The target was the DUF7344 domain-containing protein from Halostella, possibly a single domain of it.

Target sequence: MAPTDRTLDAESQNVTSTSLDEIFGTLANEKRRFTLYYLRERPTTTVDELADVLATKALVDTPTLSLSGYRDEMLIRLDHVHLQKLEATSLVTYDRETGRVALAALPPVVESVLDHAMPMERVDLADAFGVEIG

Starting minibinder: SRRRRRRRLRELDEEIQAITVALKEFEEAHGNLRNASPEELRRYRRARRALYRLVREFFRILRQ

Predicted structure:
Amino acid sequence: MAPTDRTLDAESQNVTSTSLDEIFGTLANEKRRFTLYYLRERPTTTVDELADVLATKALVDTPTLSLSGYRDEMLIRLDHVHLQKLEATSLVTYDRETGRVALAALPPVVESVLDHAMPMERVDLADAFGVEIG
Amino acid sequence: SRRRRRRRLRELDEEIQAITVALKEFEEAHGNLRNASPEELRRYRRARRALYRLVREFFRILRQ
Repeated sequence: MAPTDRTLDAESQNVTSTSLDEIFGTLANEKRRFTLYYLRERPTTTVDELADVLATKALVDTPTLSLSGYRDEMLIRLDHVHLQKLEATSLVTYDRETGRVALAALPPVVESVLDHAMPMERVDLADAFGVEIG
Repeated sequence: SRRRRRRRLRELDEEIQAITVALKEFEEAHGNLRNASPEELRRYRRARRALYRLVREFFRILRQ
């Protein structure tokens, strides 16, 4: 295929092209992608619940860690790093006073990336997230 | 009470560790699941679901 066949991609990018580097940088982290997977199933939660869910998934995969210590470390990383990056790109809202985290309206490019990435990560979402998936 | 809470957390931690060891041993014995029969995989998945539930319960109690 010649480079000139990219006209459709260019038209598609006119809506969001100024933020693609930020979007891909935000999505280039497993914990941030898993946060978005969870929020797509449960659009409003708390940072404490997110810490529980993400720590549970990690501990089932790597069981030699202190349960309470690892959960506390996850909470710190969510609060100081991951939720700030997600909020800076408008993918979530995070109220630090209450701990509330909510899914924002996701750009179509983000939805597409998550739809294609989730099967590759082979997560049993029903078990890991404690959600009944229909 | 604080004493009952601490006892429950210890019981959960012990059970979590026991199931974790059993799951790792199962994976090693079955070529990281490649050699497990369908019946063995069903048992494995049931145990894994129980482990998720126990860890979530541990964290729920820890937050109280």

All structures and effects on binding were computed, not measured.

## Round 1

Binder glutamine 17 was changed to valine and phenylalanine 58 to leucine. Gln17 had grazed target Pro63, while Phe58 had rested against target Leu67. Predicted binding was reduced, and the variant could not be placed reliably. Losing the ring may have cost hydrophobic contact, but the two changes could not be separated.

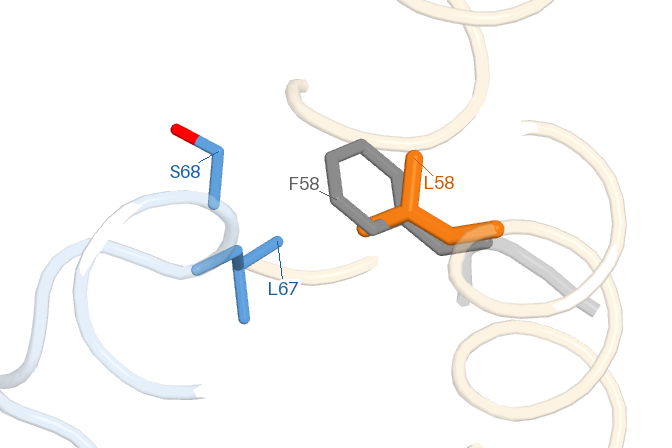
Phenylalanine 58 to leucine near target Leu67 and Ser68, with the old side chain gray, the new one orange and target residues blue. These views use one predicted model apiece and draw its polar contacts as dashes; the text follows the consensus of the predictions, so the two can differ.

## Round 2

Binder arginine 49, which lay against target Asp127, was changed to alanine. Predicted binding was essentially unchanged. Alanine still touched Asp127, suggesting that this contact needed neither length nor charge. The starting sequence remained the working design.

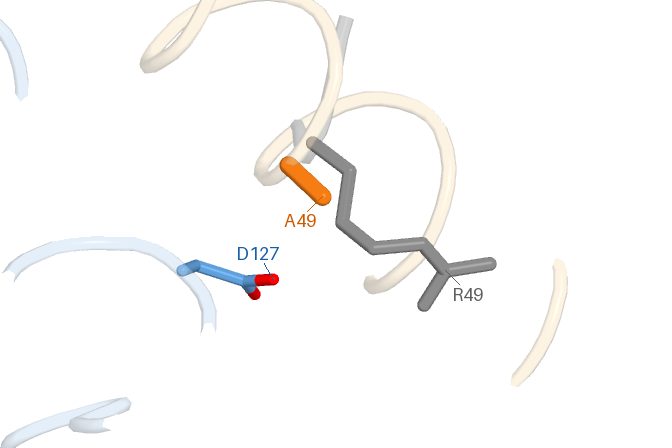
Arginine 49 to alanine beside target Asp127.

## Round 3

Binder arginine 56, in contact with target Thr56, was changed to lysine. The score ranked the two designs about level. Lysine kept the positive charge but only brushed Thr56, so close packing there seemed to matter little.

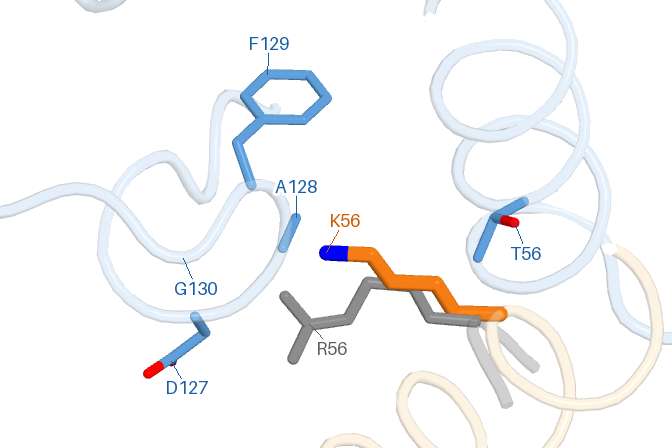
Arginine 56 to lysine near target Thr56 and Asp127.

## Round 4

The binder took three changes: arginine 48 to asparagine, tyrosine 52 to isoleucine and phenylalanine 58 to arginine. Arg48 had formed a salt bridge with target Asp127, Tyr52 had touched target Thr56, Asp127 and Ala128, and Phe58 had met target Leu67. The variant was expected to be a much weaker binder, and no dependable pose emerged. Removing two aromatic rings and putting a charge beside a leucine were plausible causes.

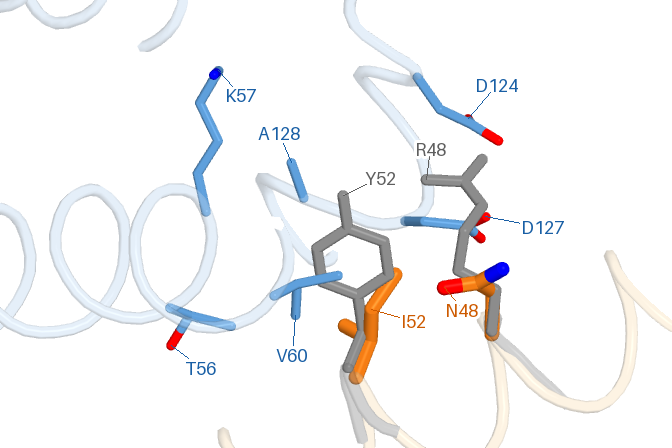
Tyrosine 52 to isoleucine and arginine 48 to asparagine, overlaid on the earlier pose near target Thr56, Asp127 and Ala128.

## Round 5

Binder leucine 62, which leaned on target Ser68, was changed to asparagine. Predicted binding stayed about the same. Asn62 hardly reached Ser68, implying that the leucine contact had contributed little.

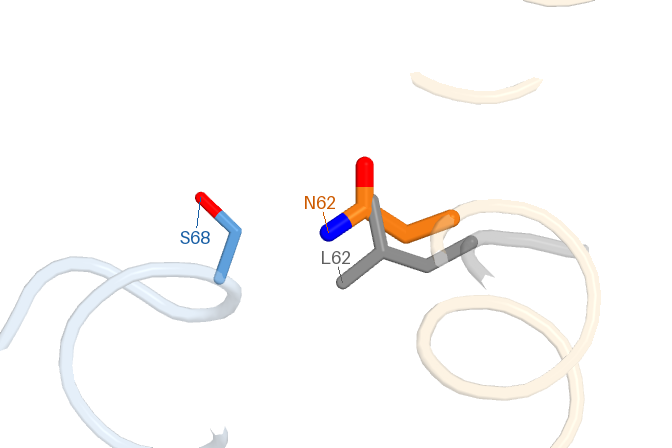
Leucine 62 to asparagine beside target Ser68.

## Round 6

Binder tyrosine 52, lying across target Thr56, Asp127 and Ala128, was changed to phenylalanine. The change was predicted to leave the complex about as stable as before. The ring kept Thr56 and Ala128 but lost Asp127, so the hydroxyl appeared dispensable in this design.

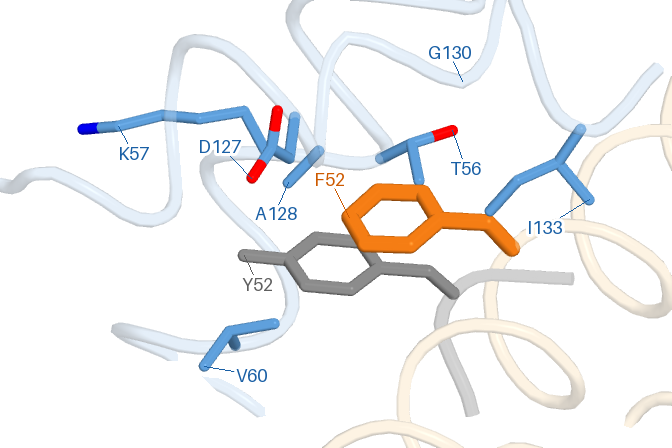
Tyrosine 52 to phenylalanine near target Thr56, Asp127 and Ala128.

## Round 7

Binder aspartate 13 was changed to glutamate and arginine 48 to leucine. Asp13 had skimmed target Leu67, and Arg48 had paired with target Asp127. The variant was neither superior nor inferior by the score. The pose shifted, with Glu13 making no lasting contact and Leu48 settling against target Asp124, Leu125 and Ala128. This packing may have offset the lost salt bridge.

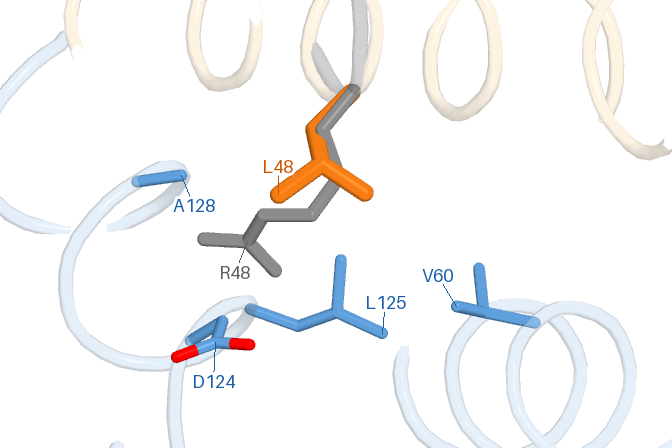
Arginine 48 to leucine near target Asp124, Leu125 and Ala128, with the old binder overlaid on the new pose.

## Round 8

Binder arginine 48, the partner of target Asp127, was changed to histidine, and arginine 56, which touched target Thr56, to aspartate. The pair was predicted to destabilize the complex, and the binder's position became uncertain. Trading two positive charges for a mostly neutral ring and an acid probably suited this acidic surface poorly.

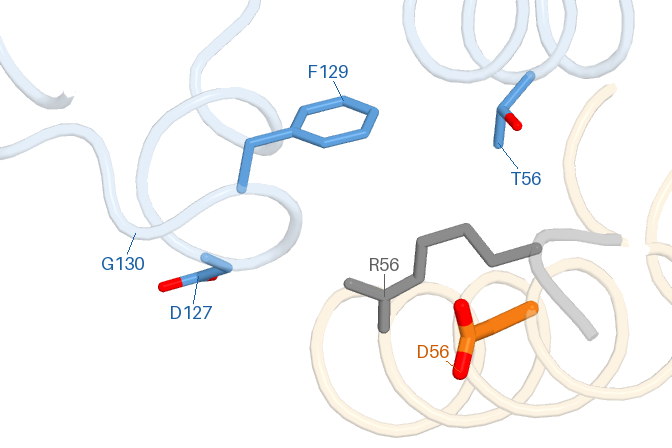
Arginine 56 to aspartate near target Thr56 and Asp127.

## Round 9

Binder glutamate 28 was changed to alanine and alanine 50 to arginine. Neither had touched the target consistently. Predicted binding was about unchanged. The new residues also stayed off the interface, and contacts gained elsewhere, including a salt bridge from binder Arg48 to target Asp61, brought no evident benefit.

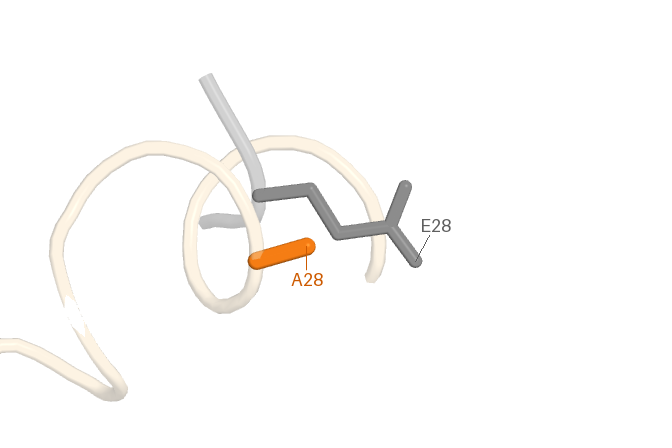
Glutamate 28 to alanine, with no target residue close enough to draw.

## Round 10

Binder arginine 43, which had no regular target contact, was changed to proline, and valine 55, which sat against target Thr56, to isoleucine. Predicted binding was greatly improved, and this became the working design.

Ile55 kept Thr56 and also reached target Leu59, so its extra carbon may have filled a hydrophobic gap. Pro43 stayed clear of the target, but proline can bend a helix, and an indirect contribution could not be excluded. Binder Arg48 again paired with target Asp61, as it had without benefit in round 9.

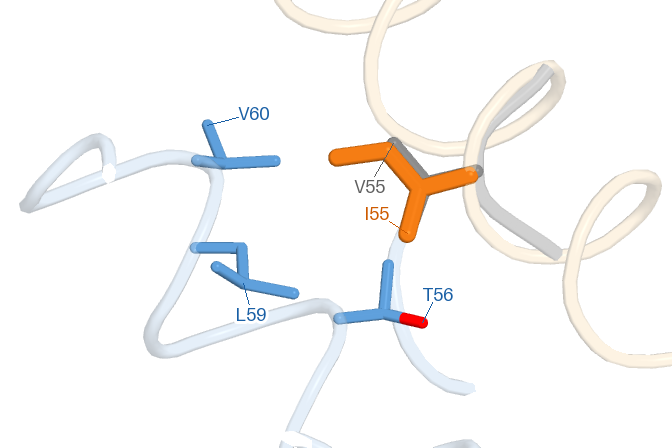
Valine 55 to isoleucine near target Thr56, Leu59 and Val60.

## Round 11

Binder tyrosine 52 was changed to methionine, arginine 53 to glutamine and leucine 62 to tyrosine. Tyr52 had by now spanned target Thr56, Lys57, Val60, Asp124, Asp127 and Ala128, hydrogen bonding to Asp124. Arg53 had lacked a stable contact, and Leu62 had touched target Ser68.

The variant was far inferior by the score. Met52 reached only target Thr56, Ala128 and Phe129, Gln53 made no stable contact, and binder Arg48 lost target Asp61. Tyr62 added a hydrogen bond to target Asp72, which apparently could not make up for the lost ring at position 52.

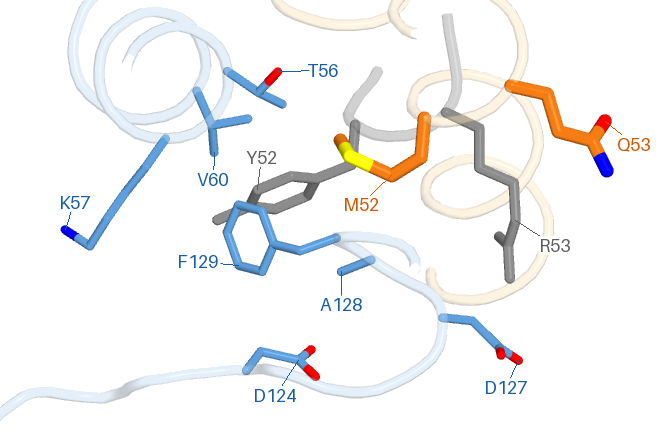
Tyrosine 52 to methionine and arginine 53 to glutamine near target Thr56, Asp124 and Ala128.

## Round 12

Binder glutamine 17, in marginal contact with target Thr64, was changed to tyrosine. The variant was expected to be a stronger binder and became the working design. Tyr17 lay against target Pro63, and aromatic rings often pack favorably on proline. Knock-on effects may also have helped: binder Ile55 reached target Val60, and binder Arg56 exchanged its contacts with target Glu49 and Thr56 for a hydrogen bond to the Asp127 backbone.

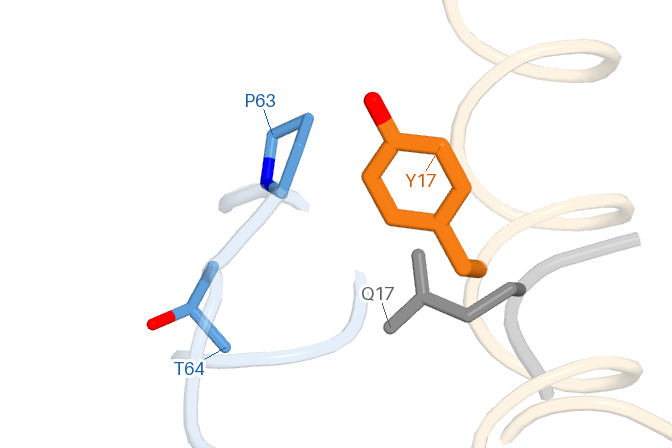
Glutamine 17 to tyrosine beside target Pro63 and Thr64.

## Round 13

Binder lysine 24 was changed to serine and arginine 48 to tyrosine. Lys24 had touched target Pro63, while Arg48 had met target Val60 and formed salt bridges with Asp61 and Asp124. Predicted binding fell sharply. The binder adopted a different pose, with Ser24 hydrogen bonded to target Arg77 and Tyr48 to target Glu73. Losing both long, positive side chains may have loosened the original arrangement.

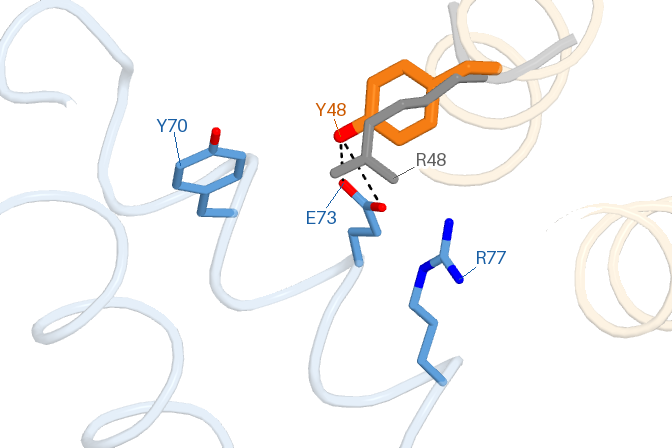
Arginine 48 to tyrosine near target Tyr70, Glu73 and Arg77, with the old binder overlaid on the new pose.

## Round 14

Binder tyrosine 17 was changed to histidine, threonine 20 to serine and phenylalanine 58 to tyrosine. The first two had contacted target Pro63, and the third target Leu67. These changes were predicted to destabilize the complex. Ser20 and Tyr58 kept their partners, but His17 lost its hold and the knock-on contacts of round 12 reverted, making position 17 the likeliest cause.

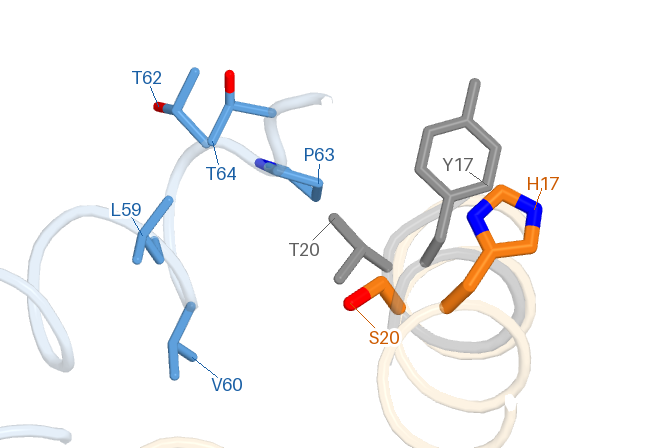
Threonine 20 to serine and tyrosine 17 to histidine near target Leu59, Pro63 and Thr64.

## Round 15

Binder arginine 48 was changed to lysine and arginine 63 to glutamine. Arg48 had touched target Val60 and bridged to Asp61 and Asp124. Arg63 had touched target Asp48 and formed a salt bridge with Asp52, though close to the like charge of target Arg71.

A much weaker binder was expected. Lys48 kept Val60 and Asp61, but both it and binder Tyr52 lost target Asp124, and Gln63 only grazed target Asp52 and Arg71. Weaker anchoring at the two aspartates was a likely explanation.

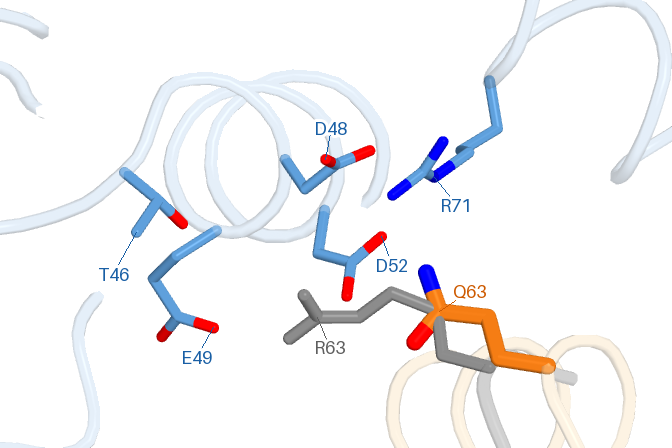
Arginine 63 to glutamine near target Asp48, Asp52 and Arg71.

## Round 16

Binder arginine 48 was changed to lysine, phenylalanine 58 to tyrosine and arginine 63 to histidine. The arginines had paired with target aspartates, Arg48 with Asp61 and Asp124 and Arg63 with Asp52, while Phe58 had rested on target Leu67. The variant was superior by the score and became the working design.

Tyr58 kept Leu67 and hydrogen bonded to the side chain and backbone of target Ser68, bonds not seen in round 14. His63 hydrogen bonded to target Asp52, presumably with less repulsion from target Arg71. Binder Asp13 also gained a hydrogen bond to the backbone of target Leu67. Lys48 scarcely touched target Asp124, so the gain more likely arose at positions 58 and 63, although no change was tested alone.

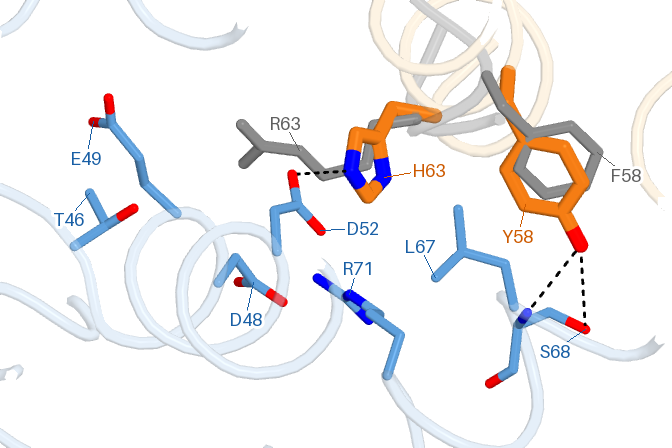
Arginine 63 to histidine and phenylalanine 58 to tyrosine near target Asp52, Leu67, Ser68 and Arg71.

## The final design

The best design overall carried the changes from rounds 10, 12 and 16. It was far superior to the start by the score, with a confidently predicted interface.

Final sequence: SRRRRRRRLRELDEEIYAITVALKEFEEAHGNLRNASPEELRPYRRAKRALYRLIREYFRILHQ

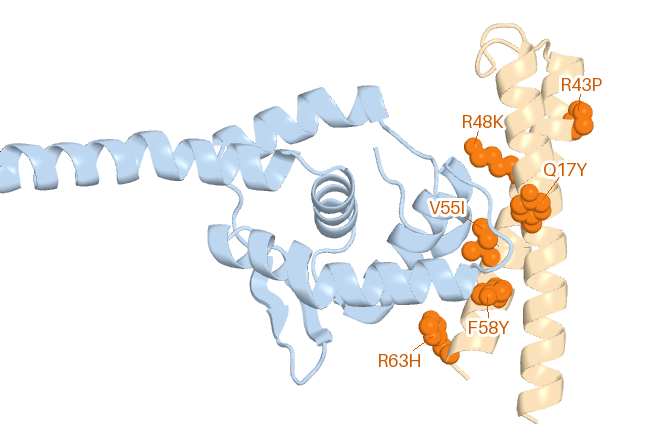
The final complex, with the target pale blue, the binder pale orange and side chains that differ from the start as orange spheres.

## What the predictions favored

On the binder's first helix, the predictions favored tyrosine at 17 against target Pro63, supported by Thr20, Val21 and Lys24. On the second, they favored a hydrophobic and aromatic face: a ring at 52 near target Asp127 and Ala128, isoleucine at 55 against target Thr56 and Leu59, and a ring at 58 on target Leu67. Binder Phe59, never varied, touched target Asp52, Leu67, Arg71 and Phe129. Polar partners completed the interface, with binder Tyr58 bonding to target Ser68 and binder His63 to target Asp52. Binder positions 49 and 62 tolerated smaller or more polar residues.

The predictions disfavored variants that lost the ring at binder position 52 or 58, or that carried histidine at 17, aspartate at 56, glutamine at 63, or serine at 24 with tyrosine at 48. Each of these came with other changes, so the individual cautions remained inferences.